User: A phenylalanine near the end of my target's chain lies among several binder side chains. The target is a YqaJ viral recombinase domain-containing protein from Polyphaga, possibly a single domain of it, and the design is an 87-residue minibinder.

Target sequence: MEVYSTGLWLEECGYIGASPDGFVAEDALIEVKCPYKYKSVSLEDALRNDKTYIIYKNEEGDTTVNTKHVYWDQIQGQLHITNKEKCFLVVWTPAECEIVEIPKYEEWEENMDLLKTFYLEKFIPYITNMKA

Starting binder: QQRAARLSELMSRMARVQAELQDKMDEFEDRIDALDDDAGEDAQERVAEEMMNSLPPPLQELFKDGGISPKLFLAFVSSLPYASSLQ

This is the structural model for those sequences.
Amino acid sequence: MEVYSTGLWLEECGYIGASPDGFVAEDALIEVKCPYKYKSVSLEDALRNDKTYIIYKNEEGDTTVNTKHVYWDQIQGQLHITNKEKCFLVVWTPAECEIVEIPKYEEWEENMDLLKTFYLEKFIPYITNMKA
Amino acid sequence: QQRAARLSELMSRMARVQAELQDKMDEFEDRIDALDDDAGEDAQERVAEEMMNSLPPPLQELFKDGGISPKLFLAFVSSLPYASSLQ
Repeated sequence: MEVYSTGLWLEECGYIGASPDGFVAEDALIEVKCPYKYKSVSLEDALRNDKTYIIYKNEEGDTTVNTKHVYWDQIQGQLHITNKEKCFLVVWTPAECEIVEIPKYEEWEENMDLLKTFYLEKFIPYITNMKA
Repeated sequence: QQRAARLSELMSRMARVQAELQDKMDEFEDRIDALDDDAGEDAQERVAEEMMNSLPPPLQELFKDGGISPKLFLAFVSSLPYASSLQ
């Protein structure tokens, strides 16, 4: 098995991989998001007023992760592929940043079987049969 | 030698498809980040459907037949190894 030096990580089967923004310690990833829509406002106010982003401020003022956001699935995929326990999500604007720890959700592994099966049974055969 | 040439051709095909999917993924993330706070709960799924429908028809059929939902599209594309990173 070969590990690539450019930030690419392969799941143990060797067929699918991940390219996180970085690693922190042995057990964590880092992922950075720079939402343009918040570039000119207070990030704290934006997160209080918009409950639909990947993170938001709940009624108690605590930063909460929105597991219905497609970024949550992206991050869970990266965690399961790299076998890391948590991701530090950095939501960055020019004026402020917010850092949230997103732990690996073990039940999300159900989606790994779907993704691997699609890759091997549909995607790879498509590549091998496509015209040059 | 012949196996090396065949592998090189397959890697070239993979790189081309992954580059196209990466371009779509970048556009998808831009559109997701641009959604207003009043866009509704289904907005991300609609953006994902629009992005999947903008793919060349053979790829559209591939994702549709393979059962990759709009919600998992980003997770799948971000799980592909970049061919340029493979050497």

How does the binder sit?

Model: That residue is the target's Phe123, part of a hydrophobic surface with Phe118, Tyr119, Tyr126 and Ile127. The binder's first, third and fourth helices cover it, while the end of the first also reaches target Val70 and Tyr71. Every structure and outcome here is computed from a model of the interface, not measured.

User: Each round mutates the best design so far, initially the starting binder. What does Asp33 to Asn do?

Model: Asp33, in the first helix, hydrogen-bonds to target Tyr71. Predicted affinity is essentially unchanged. Asn keeps that bond, so the negative charge appears dispensable. The starting binder stays.

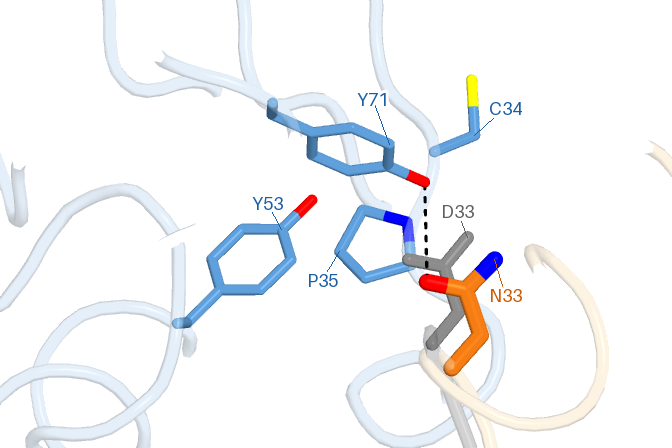
Asp33 to Asn near target Tyr71, with the old side chain gray, the new one orange and target residues blue. The close-ups each come from a single predicted structure, whose polar contacts are dashed; some don't hold up in repeat predictions, and the text doesn't count them.

User: What about Phe28 to Leu with Leu74 to Glu?

Model: Phe28 rests against target Val70, and Leu74, in the fourth helix, against Val70, Tyr71 and Gln74. The pair leaves predicted affinity level and is not kept. Leu28 makes no lasting contact, while Glu74 hydrogen-bonds to the target's Gln74, perhaps offsetting the lost packing.

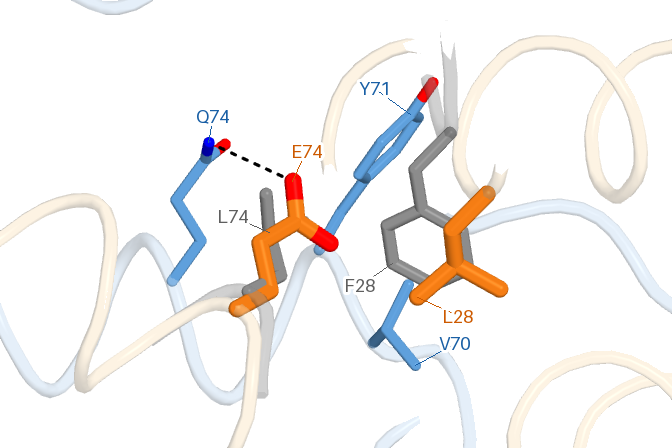
Leu74 to Glu and Phe28 to Leu beside target Val70, Tyr71 and Gln74.

User: And Ser78 to Tyr?

Model: Ser78, in the fourth helix, only grazes target Gly17, Ala18, Gln74 and Gln78. Predicted affinity hardly moves, so Ser stays. Tyr lies against Gln74 and its backbone hydrogen-bonds to Gln78, but a ring seems to add little on this polar patch.

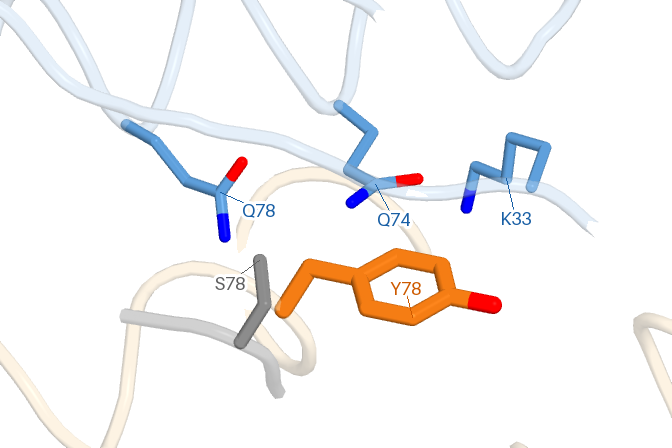
Ser78 to Tyr near target Gln74 and Gln78.

User: Suppose Ser78 goes to Asn, along with Asp37 to Arg?

Model: Ser78 has those faint contacts, and Asp37, in a loop, touches target Asp50. There is no real change in predicted affinity, and neither mutation is retained. Asn78 meets target Gln74, and Arg37 lies along Asn49 and Asp50. Despite its opposite charge, Arg forms no salt bridge with Asp50.

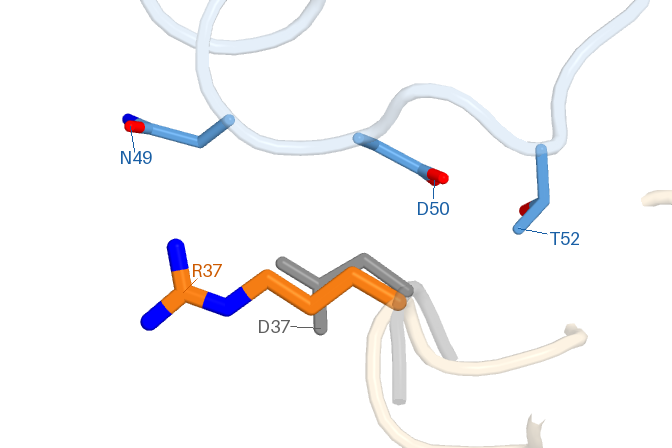
Asp37 to Arg beside target Asn49, Asp50 and Thr52.

User: How do Ile32 to Thr and Phe63 to Asn fare?

Model: Ile32, late in the first helix, contacts target Val70, while Phe63, in the third, contacts Phe118. Predicted affinity decreases, and the pair is dropped. Thr32 leaves Val70 and only brushes target Lys37; Asn63 still touches Phe118. Smaller, polar side chains probably cover these hydrophobic spots less well, though either mutation could be responsible.

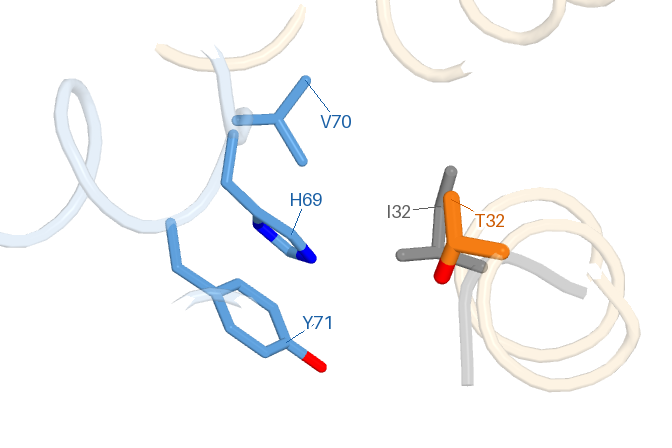
Ile32 to Thr near target His69, Val70 and Tyr71.

User: What happens with Leu10 to Ile and Arg13 to Ser?

Model: Both sit early in the first helix. Leu10 touches target Thr128, and Arg13 lies over Ile127 and Met130, hydrogen-bonding to their backbones and that of Thr128. Predicted affinity holds steady, so the starting binder remains. Ile10 keeps its contact, but Ser13 retains only a touch on Met130, suggesting the arginine's bonds are not essential.

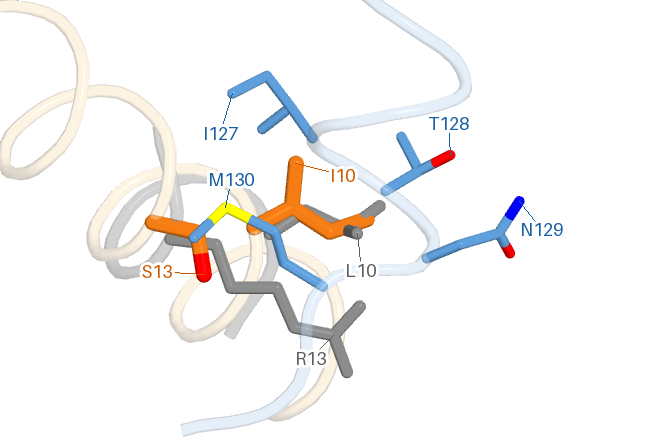
Arg13 to Ser and Leu10 to Ile by target Ile127, Thr128 and Met130.

User: And Leu21 to Met?

Model: Leu21, midway along the first helix, leans on target Phe123. No appreciable shift in predicted affinity follows, and Leu stays. Met makes no persistent target contact, perhaps tolerated because other binder residues also cover Phe123.

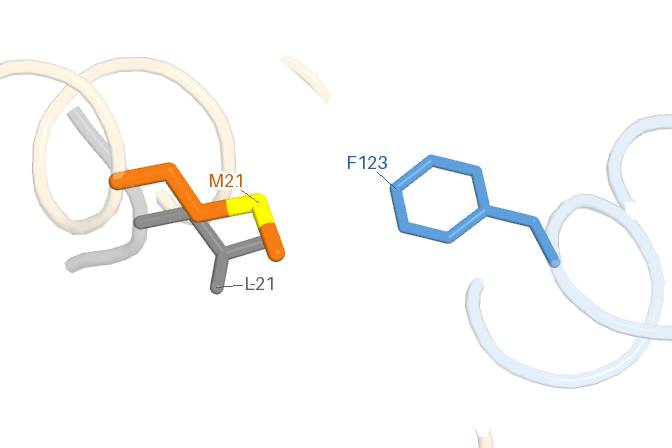
Leu21 to Met near target Phe123.

User: What does Phe76 to Ile do?

Model: From the fourth helix, Phe76 reaches target Leu115, Phe118, Tyr119 and Phe123. Predicted affinity stays where it is, and the mutation is set aside. Ile holds Leu115 and Phe118 but misses the others, so a smaller hydrophobic side chain apparently suffices.

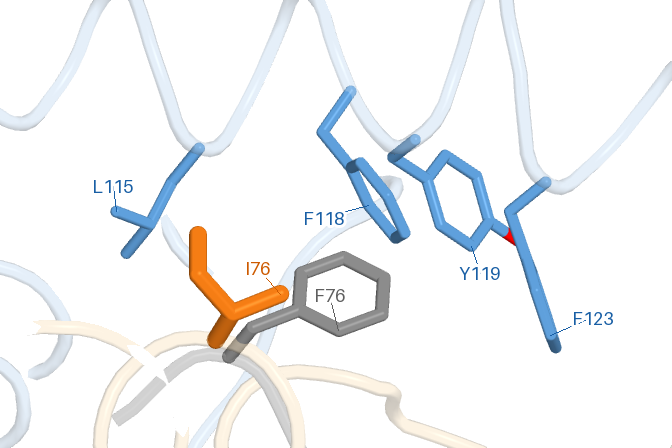
Phe76 to Ile among target Leu115, Phe118, Tyr119 and Phe123.

User: What about Ser78 to His?

Model: The serine skims the patch around target Gln74 and Gln78. His leaves predicted affinity effectively the same and is not adopted. It touches and hydrogen-bonds to Gln74, yet like Tyr and Asn brings no gain, possibly because polar contacts here merely replace those with water.

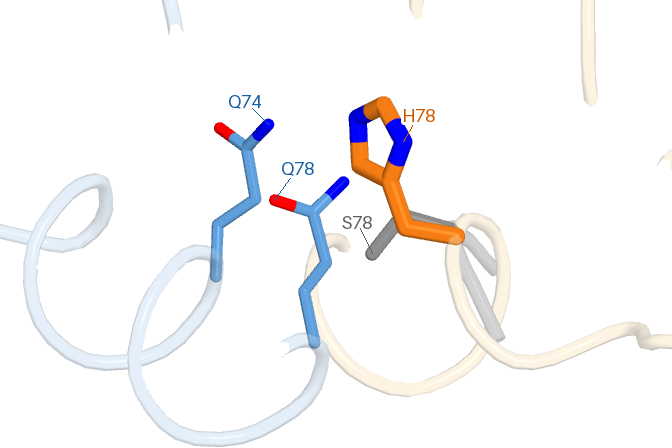
Ser78 to His beside target Gln74 and Gln78.

User: How about Arg13 to Glu with Gly66 to Glu?

Model: Arg13 bonds to the target backbone around Thr128, while Gly66, in the third helix, scarcely reaches target Leu114, Phe118 and Lys122. The net effect on predicted affinity is negligible, so neither is kept. Glu13 touches only Ile127, whereas Glu66 lies against Phe118 and forms a salt bridge with Lys122. Loss and gain may cancel, or both may matter little.

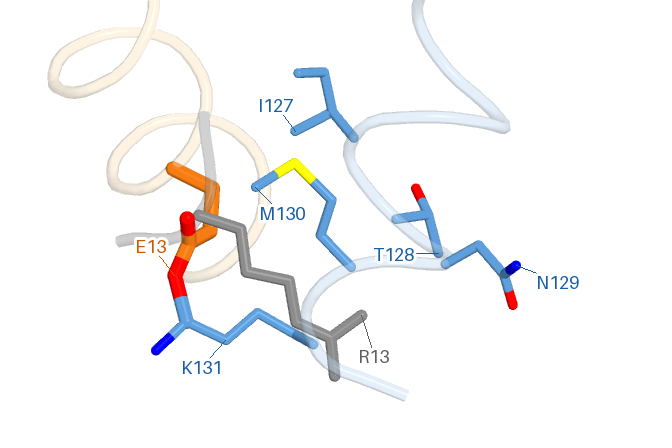
Arg13 to Glu near target Ile127, Thr128 and Met130.

User: And Ala83 to Leu?

Model: Ala83, in the fourth helix, has no regular contact with the target. Predicted affinity increases, making this the best design so far. Leu reaches target Ile81 and Tyr119. The binder's Met14 also gains Tyr119, and its Tyr82 settles against target Ile81 and Thr82. The longer side chain probably buries hydrophobic surface that Ala cannot reach.

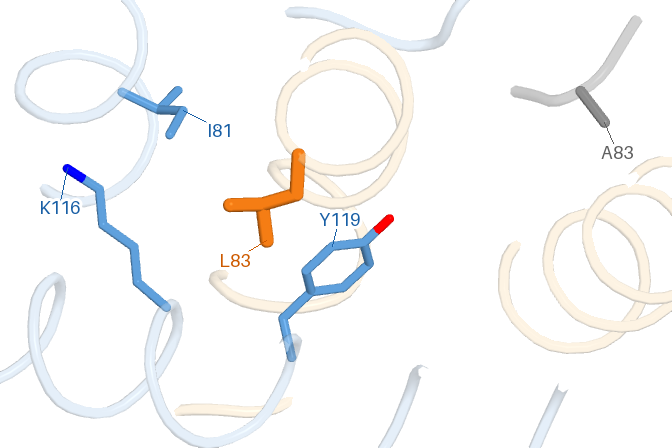
Ala83 to Leu by target Ile81 and Tyr119, with the old binder laid onto the new pose.

User: On that design, what do Leu80 to Arg and Leu83 to Val do?

Model: Leu80, also in the fourth helix, covers target Tyr119 and Phe123, and Leu83 spans Ile81 and Tyr119. Predicted affinity decreases sharply, so both leucines stay. Arg80 leaves the aromatic rings for target Leu8, and Val83 only grazes Tyr119. The contacts gained by binder Met14 and Tyr82 vanish too. A charge likely suits this hydrophobic surface poorly, and Val may be too short, but their effects cannot be separated.

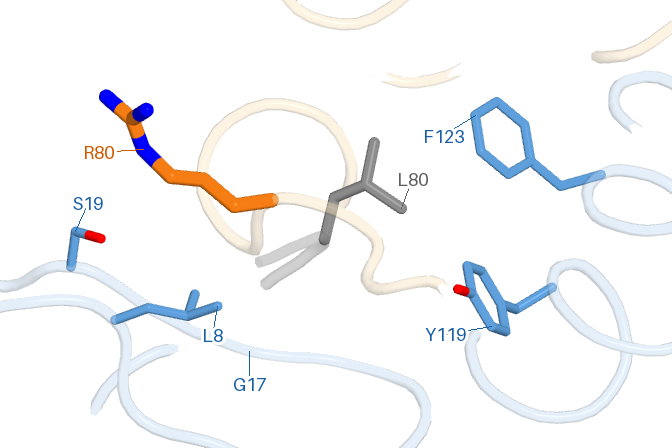
Leu80 to Arg near target Leu8, Tyr119 and Phe123.

User: What of Arg13 to Lys with Leu74 to Phe?

Model: Arg13 bonds to the backbone of target Ile127, Thr128 and Met130; Leu74 contacts target Val70, Tyr71 and Gln74. Predicted affinity shows no clear movement, and the pair is not carried forward. Lys13 keeps the bonds to Thr128 and Met130, and Phe74 meets the same partners as Leu, so each seems to do its predecessor's job.

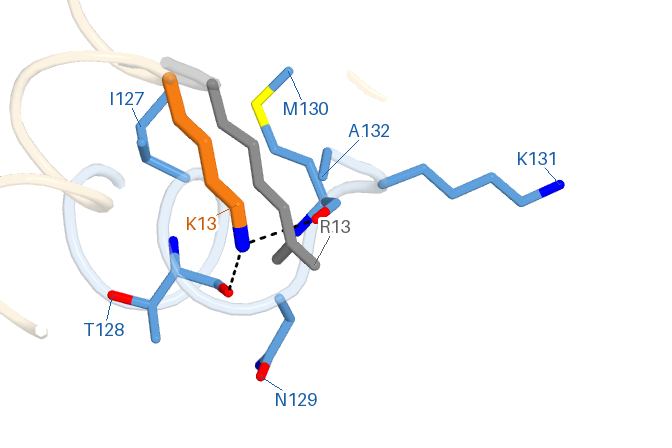
Arg13 to Lys beside target Ile127, Thr128 and Met130.

User: And Met14 to Leu?

Model: In this design, Met14 reaches from the first helix to target Tyr119 and Phe123. With Leu, predicted affinity is practically unaltered, so Met remains. Leu keeps only Phe123, suggesting that this position's contact with Tyr119 contributes little.

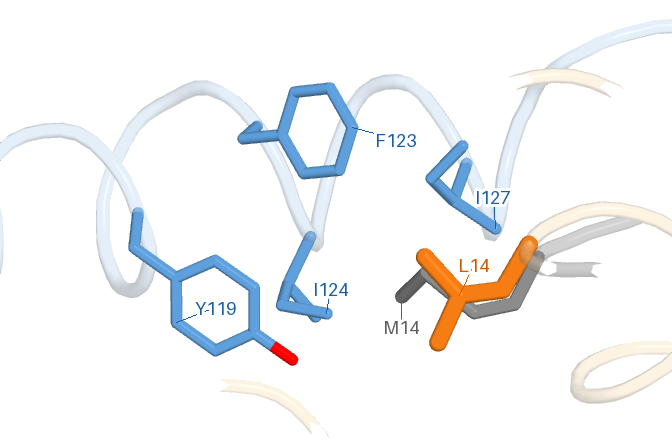
Met14 to Leu near target Tyr119 and Phe123.

User: What if Arg13 to Lys comes with Ile32 to Leu?

Model: Arg13 has its bonds to the target backbone around Thr128, and Ile32 touches target Val70. Here predicted affinity increases, and both mutations join Leu83 in the best design so far. Lys13 lies along target Ile127, Met130 and Ala132, bonding to the Thr128 and Met130 backbones. Leu32 contacts Tyr71 as well as Val70, perhaps because its branching fits better. Lys13 brings no gain when paired with Phe74, which hints at Leu32, but neither mutation is tested alone.

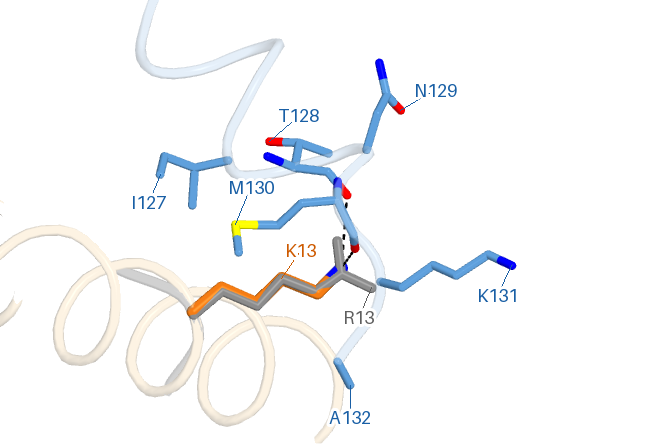
Arg13 to Lys near target Ile127, Thr128, Met130 and Ala132.

User: From there, what does Ala15 to Arg do?

Model: Ala15, in the first helix, does not engage the target. Predicted affinity remains flat, and Ala stays. Arg finds no partner either, presumably because it faces away from the interface.

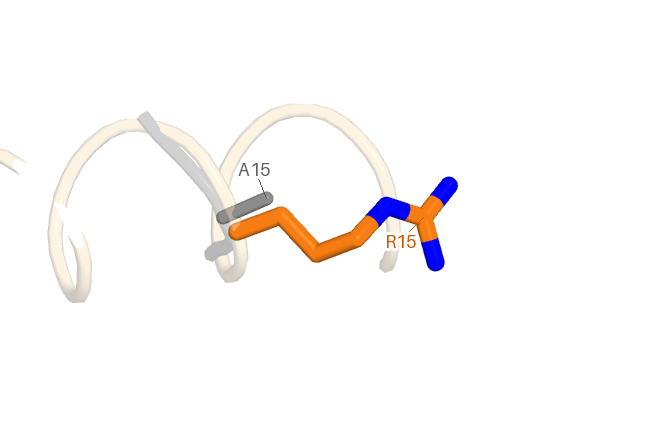
Ala15 to Arg, with no target residue close enough to draw.

User: And Ser12 to Arg?

Model: Ser12, on the same helix, also lacks a stable target contact. The mutation makes no meaningful difference to predicted affinity and is not kept. Arg likewise stays clear of the target, so its charge probably has nothing to act on.

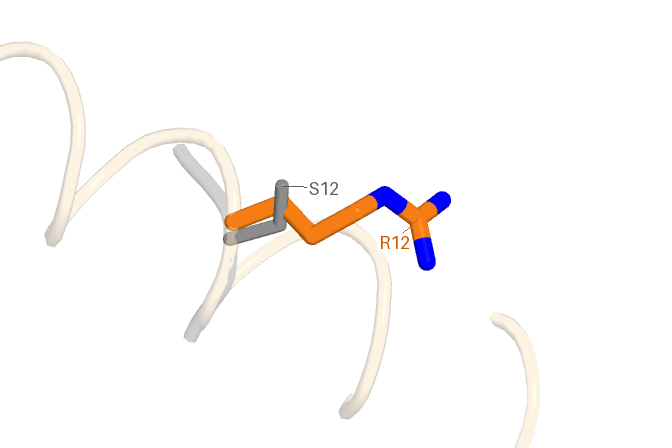
Ser12 to Arg, with no target residue near enough to show.

User: Which design comes out best overall?

Model: The one carrying Arg13 to Lys, Ile32 to Leu and Ala83 to Leu. Its predicted affinity is higher than the starting binder's, and its interface is modelled with confidence.

Final binder: QQRAARLSELMSKMARVQAELQDKMDEFEDRLDALDDDAGEDAQERVAEEMMNSLPPPLQELFKDGGISPKLFLAFVSSLPYLSSLQ

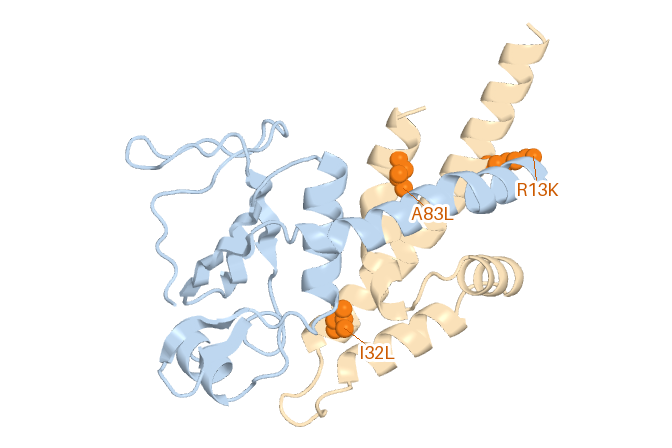
The final complex, with the target pale blue, the binder pale orange and side chains that differ from the start as orange spheres.

User: So what does this target want from a binder?

Model: The predictions favor broad hydrophobic cover of the target's aromatic surface. Binder Met14, Val17, Leu21, Leu62, Phe76 and Leu80 surround target Phe123, Phe63 meets Phe118, and Leu83 extends the cover to Ile81 and Tyr119. Leu at 83 is the clearest gain, while positions 14, 21 and 76 tolerate the other hydrophobic residues tried. At target Val70 and Tyr71, the favored design has Leu at binder position 32, together with Lys13 against the target's C-terminal tail.

Binder positions 13, 33, 37, 74 and 78 accept varied chemistry, and adding Arg at 12 or 15 brings nothing. What the predictions disfavor, judging from paired mutations, is making the hydrophobic contacts polar, charged or shorter: Thr32 with Asn63 and, above all, Arg80 with Val83.